# Substitutions in a minibinder designed against thioredoxin

The target was thioredoxin from Bacillota, a small protein that reduces disulfide bonds in other proteins. The binding site covered exposed helical surface, adjacent loops and part of a strand. The binder was a 76-residue helical minibinder. All structures and outcomes were obtained by computation, and none was measured experimentally.

Target sequence: MREITDKEFYELSKTDSVKLFDFWAPWCGPCKMLAPVLEEVSNELTNIEFYKLNVDENQEAASEYGVMSIPTLLIMKNGEVLAEKSGYLPKEALKEFLSKY

Starting binder: GYEEAEEFMKSLEENAKSPDGYSDEEQFEAFVDFWDNADEDTRKALVRLFNERYGADLTEDEMKETIEFLRKQLAQ

Structure prediction before any mutation:
């Protein structure tokens, strides 16, 4: 999965494709458990673009979108938030959550 | 039981945050090993504590799925 900056987040979130943004940090245990789940799902759901944003290095998007805990998954299209999911979830639950997009 | 699962989750969280703590692989190994050696009551407690601390909503079957996924990651 591609790691991006705040600047890239603002550019990508405005595009016409469905995008998932993973807000994470290296010290976050559940983020580390979620990372390989996201990687596998990203290879299976090619209609969704997957990105990750390290909140230790990139704090603007997290602040603006009210990301209060990590991991948080933010689903966006055309500058709009379609969904927000906080906390860990396993592969099949993530696929089900994303199936409506 | 509950006390055993609570001590494990606390230790896992502390080691995840520590500069001298667990690598990702070590965290996965610790979690799998704890689950494999836990009795039924301890497993139920672990699921409750995992959900509370990691913001999840796993059933016990979904935790089994998570354990198998971690084994796969460890096997490379």

In the starting model, binder residues F28, F50 and Y54 gathered around target M33, while F50, A56 and T66 lay against target Y88. Binder Y54 also formed a backbone-to-backbone hydrogen bond with Y88. Binder F69 covered target P36, V37 and E40, and salt bridges joined binder D24 to target K32 and binder K72 to target E40. Each trial applied one or more substitutions to the running best, initially this starting binder.

Trial 1. F28W+F50Y was evaluated, and this binder was predicted to bind far more weakly than the running best. F28, in helix 2, had contacted target K32, M33 and P36, and F50, in helix 3, had contacted target M33 and Y88. The variant could not be placed reliably on the target. A larger ring or an added hydroxyl may have fitted poorly around M33, but the two effects were not separated.

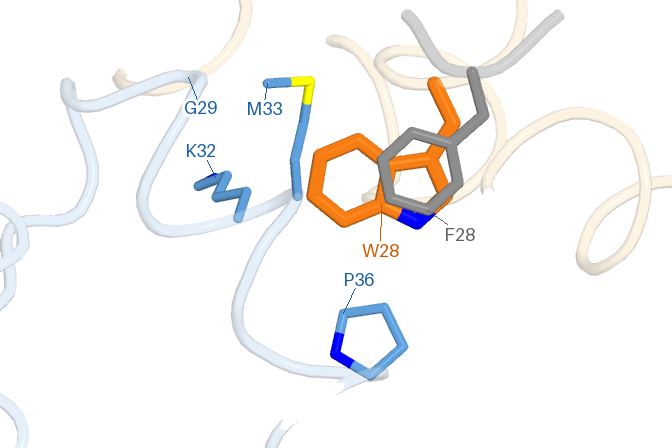
F28W is shown with the old side chain in gray, the new one in orange, and target G29, K32, M33 and P36 in blue. In every panel, a dashed line is a polar contact in that particular model; the text follows the consensus of the predictions, so the two can differ.

Trial 2. F69T on the binder sent predicted binding sharply down relative to the running best. The phenylalanine, in helix 4, had spanned target P36, V37 and E40, and no dependable complex was obtained with threonine. The starting interface, as it stood, may have had too little packing elsewhere to spare this ring.

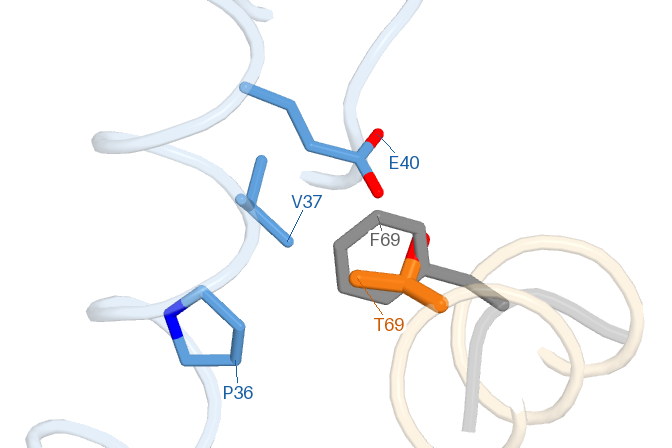
F69T is shown beside target P36, V37 and E40.

Trial 3. For binding to the target, Y54E+A56F was predicted to be very harmful. Y54, in helix 3, had rested on target P30 and M33 and bonded to the Y88 backbone, while loop residue A56 had touched Y88. The variant's placement was uncertain. Either a carboxylate on a nonpolar patch or a bulky ring in a space suited to alanine could have been responsible.

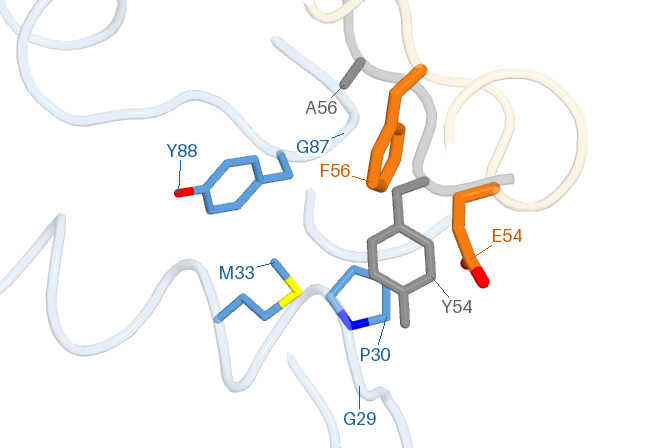
Y54E+A56F is shown with target G29, P30, M33, G87 and Y88.

Trial 4. The Q27Y variant showed improved predicted binding and became the running best. The helix 2 glutamine had only grazed target G29 and K32, whereas tyrosine packed against both and reached M33. Its flat ring probably suited the exposed glycine backbone and the nonpolar portions of the lysine and methionine side chains, turning a marginal position into a useful one.

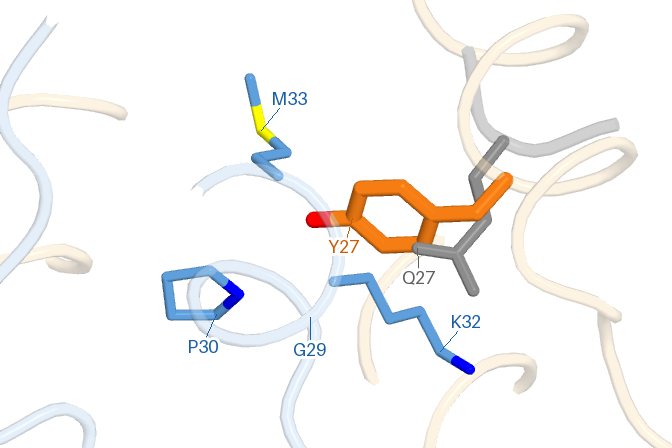
Q27Y is shown with target G29, P30, K32 and M33.

Trial 5. Comparing A56Y with the running best gave a large predicted advantage to the running best. The loop alanine had contacted only target Y88, and tyrosine added P30 and G87. Other contacts appeared too, including a hydrogen bond from binder T66 to Y88. However, binder Y54 lost its backbone bond to Y88, F50 left Y88, and L58 left target P90. The larger side chain apparently gained its contacts by displacing more valuable ones.

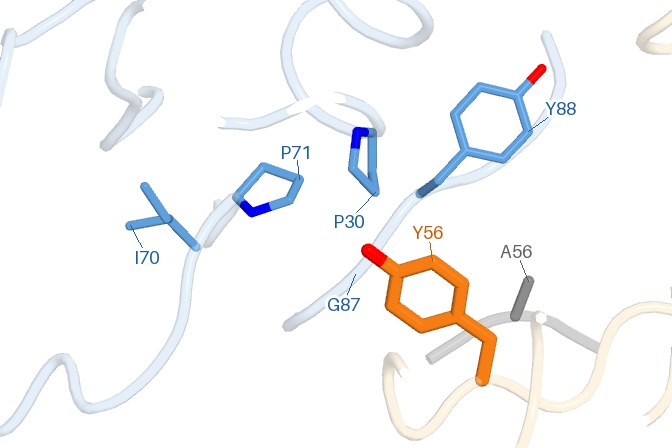
A56Y is shown with target P30, I70, P71, G87 and Y88.

Trial 6. K17E+L58F was evaluated, and the computed binding was much weaker than that of the running best. Position 17, in helix 1, only skimmed target W27 with either charge. Loop residue L58 had touched target Y88 and P90, but phenylalanine kept only Y88. Despite some new contacts elsewhere, binder F50 again left Y88 and the Y54 backbone bond was lost. This suggested a loop intolerant of bulky rings, although the charge reversal could also have contributed.

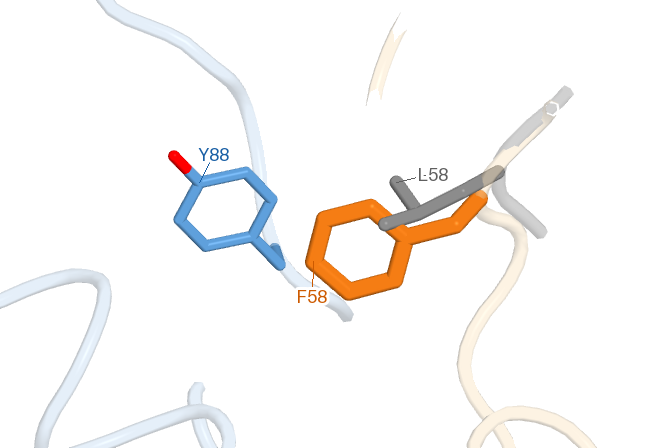
L58F is shown beside target Y88, with the old binder superimposed on the new pose.

Trial 7. With D24E+F69K on the binder, predicted binding fell far below the running best. D24, in helix 2, had formed the salt bridge with target K32, and F69 had covered target P36, V37 and E40. No reliable binding arrangement emerged. Glutamate preserved the charge but lengthened the side chain, while lysine brought a charge to a partly nonpolar patch. Either could have disturbed the fit.

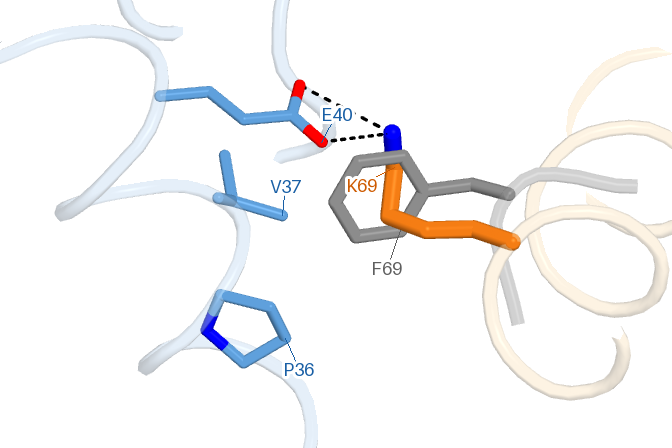
F69K is shown with target P36, V37 and E40.

Trial 8. For modelled binding, Y22E+L70F was strongly detrimental. Loop position 22 stayed at the fringe of target K32. In helix 4, phenylalanine turned the faint contact of L70 with target M33 into direct packing, and several other contacts formed. Meanwhile, binder Y54 lost its backbone bond to target Y88, and binder Q73 left target P36. Extra bulk at M33 may have shifted the binder, though an effect of Y22E was not excluded.

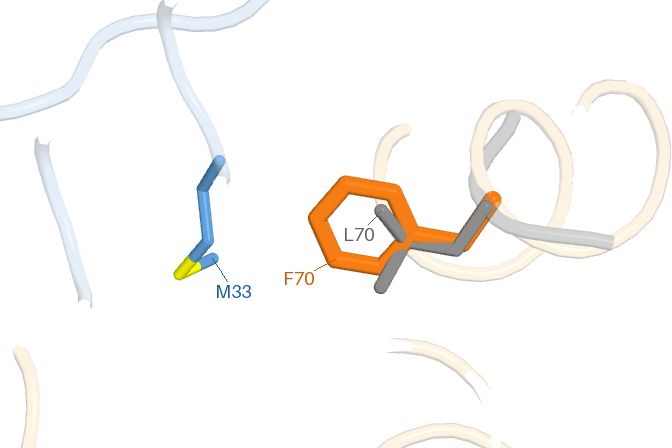
L70F is shown beside target M33.

Trial 9. The A16K+F69K variant showed greatly reduced predicted binding. A16, in helix 1, had sat just within reach of target W27, G29 and K32, and the ring at 69 was again removed from target P36, V37 and E40. The complex could not be modelled with confidence. Lysine at 16 might have been repelled by K32. Both variants containing F69K fared poorly, which cast suspicion on it without isolating it.

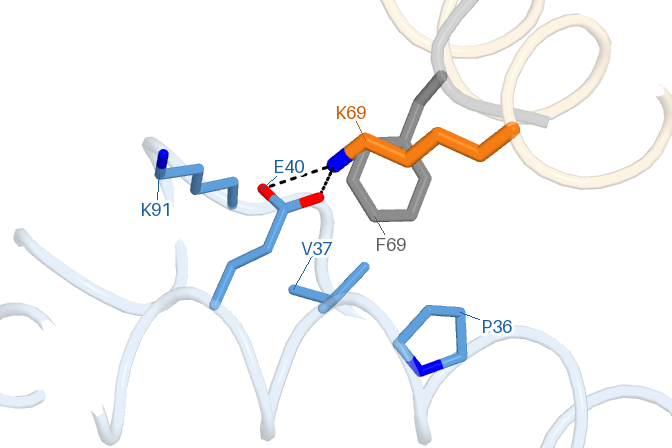
F69K is shown with target P36, V37, E40 and K91.

Trial 10. S11E against the running best was approximately a tie in predicted binding, and the substitution was not retained. Neither side chain at this helix 1 position made a persistent contact with the target, which probably explained the tolerance. Binder F31 gained a contact with target M33 without evident benefit.

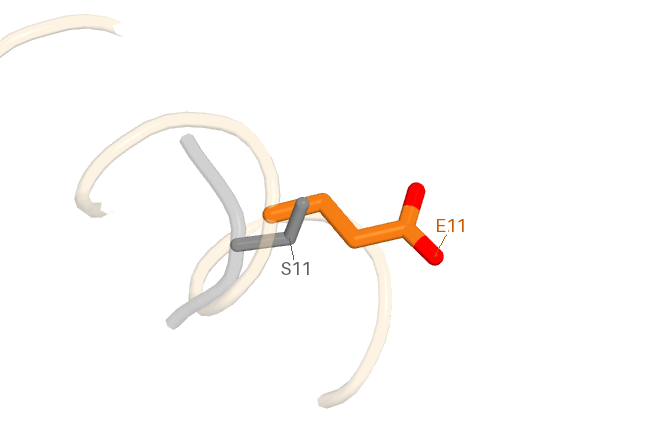
S11E is shown with no target residue near enough to be drawn.

Trial 11. Y54F+F69T was evaluated, and this binder was predicted to bind more strongly than the running best, which it replaced. F54 kept the contacts with target P30 and M33 and the backbone bond to Y88, and it added G29. T69 still touched target P36 and V37 but no longer E40. Elsewhere, binder F31 met target M33, E62 met target P90, and E65 bonded to the backbone of target K91, while D24 lost its packing against K32. F69T alone had been very damaging in trial 2, so its effect evidently depended on context. Y27 and F54 may have anchored the binder well enough to accommodate a smaller residue in helix 4.

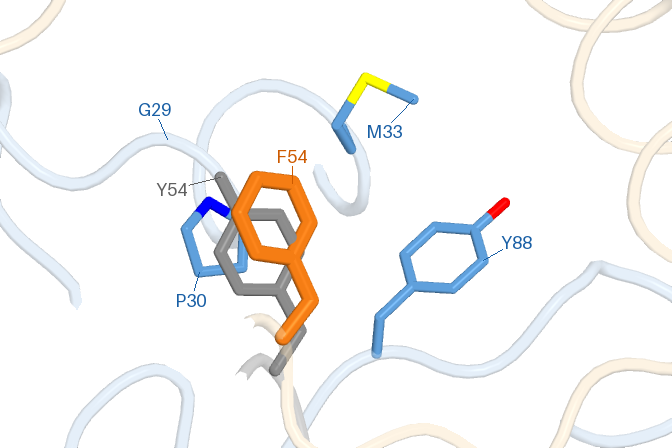
Y54F is shown with target G29, P30, M33 and Y88.

Trial 12. G55Q+K64I on the binder moved predicted binding up, and both substitutions were carried forward. The loop glycine had lightly brushed target S86, G87 and Y88, and glutamine added an equally faint contact with target S69. Position 64, in helix 4, had no consistent target contact before or after. The contacts did not explain the gain, and neither substitution could be credited alone.

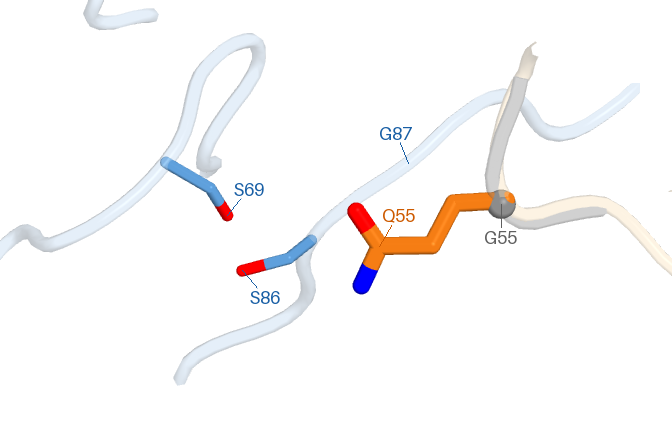
G55Q is shown with target S69, S86 and G87.

Trial 13. Between Y22I+L70Q and the running best, predicted binding heavily favored the running best. I22 gained a hydrogen bond through its backbone to target K32. L70 by now lay against target M33, and glutamine kept that contact. Binder K17 and D24 gained packing on target W27 and K32, respectively, but F54 left target G29, E65 stopped packing on E92, and T69 left V37. A polar amide may have been a poor partner for methionine, or the change at 22 may have tilted the binder.

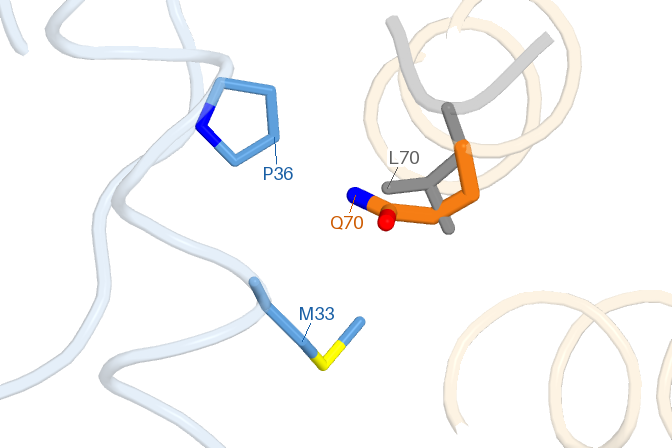
L70Q is shown with target M33 and P36.

Trial 14. For binding to the target, D24S was computed to be harmful. The aspartate had formed a salt bridge with target K32, whereas the short, neutral serine scarcely reached it. With no other contact changes evident, this single substitution supported a useful role for the charge pair.

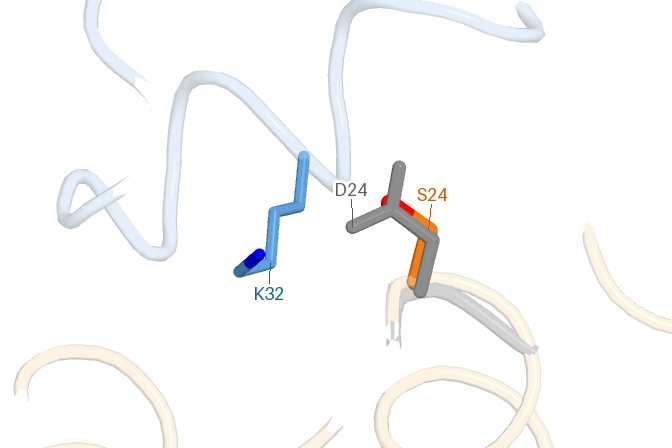
D24S is shown beside target K32.

Trial 15. The L58M+T69A variant showed much lower predicted binding. Methionine kept target Y88 and added P90, but alanine gave up target P36 and V37 and only grazed E40. Binder F54 also lost its packing on target G29 and M33 and its backbone bond to Y88. Alanine may have been too small to support helix 4, or methionine may have repositioned the loop following F54.

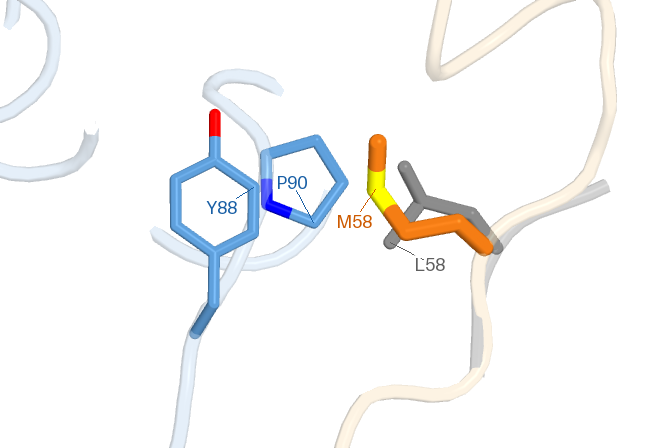
L58M is shown with target Y88 and P90.

Trial 16. F54Y+Q55G was evaluated, and this binder was expected to bind more weakly than the running best. Both substitutions restored starting residues. Tyrosine made the same contacts as phenylalanine, and glycine lost only the slight touch on target S69, so the contacts offered little explanation. The result agreed with trials 11 and 12 but did not show which position mattered more.

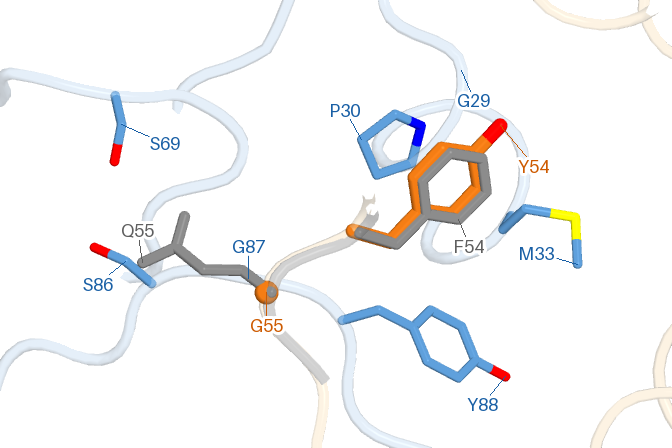
F54Y+Q55G is shown with target G29, P30, M33, S69, S86, G87 and Y88.

Trial 17. With E65W on the binder, predicted binding dropped steeply relative to the running best. The helix 4 glutamate had packed against target E92 and hydrogen-bonded to the backbone of K91 and E92. Tryptophan made only glancing contact with E92, and binder T69 lost target V37. The carboxylate's backbone bonds, which tryptophan did not replace, probably outweighed any repulsion from the nearby E92 side chain.

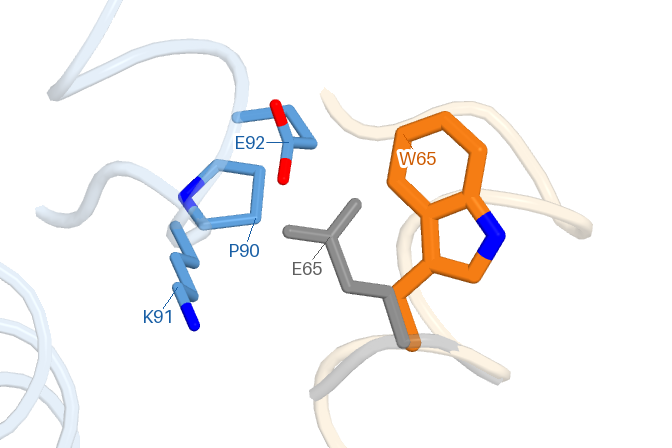
E65W is shown with target P90, K91 and E92.

The best design overall came from trial 12 and carried Q27Y+Y54F+G55Q+K64I+F69T. It was predicted to bind far better than the starting binder, and its interface was modelled with confidence.

Final binder: GYEEAEEFMKSLEENAKSPDGYSDEEYFEAFVDFWDNADEDTRKALVRLFNERFQADLTEDEMIETIETLRKQLAQ

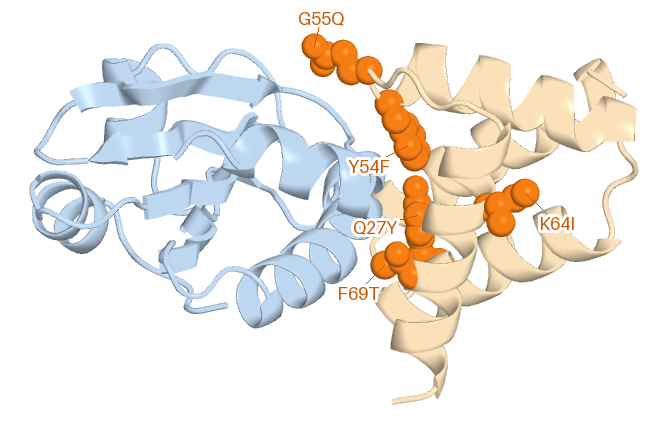
The final complex is shown with the target in pale blue, the binder in pale orange, and side chains that differ from the start as orange spheres.

The predictions favored a binder that covered target G29, P30, K32, M33 and P36 with aromatic side chains, supplied here by Y27, F28, F31, F50 and F54 and supported by L70. Tyrosine at 27 was the only gain traced to a single substitution. Around target Y88, they favored a small A56, an aliphatic L58 and an intact backbone hydrogen bond from position 54. Every variant seen to lose that bond fared much worse, even when it gained other contacts. At the edges, they favored acidic residues at binder positions 24 and 65, paired with target K32 and the K91–E92 backbone, respectively. Position 69 appeared to need an uncharged side chain reaching target P36 and V37, with threonine sufficient only alongside other substitutions.

The predictions disfavored large rings at 56 and removal of either acidic residue. Less certainly, because these changes were tested only in pairs, they also disfavored added bulk at 28, 50, 58 or 70, charge at 54 or 69, alanine at 69, and glutamine at 70 against target M33.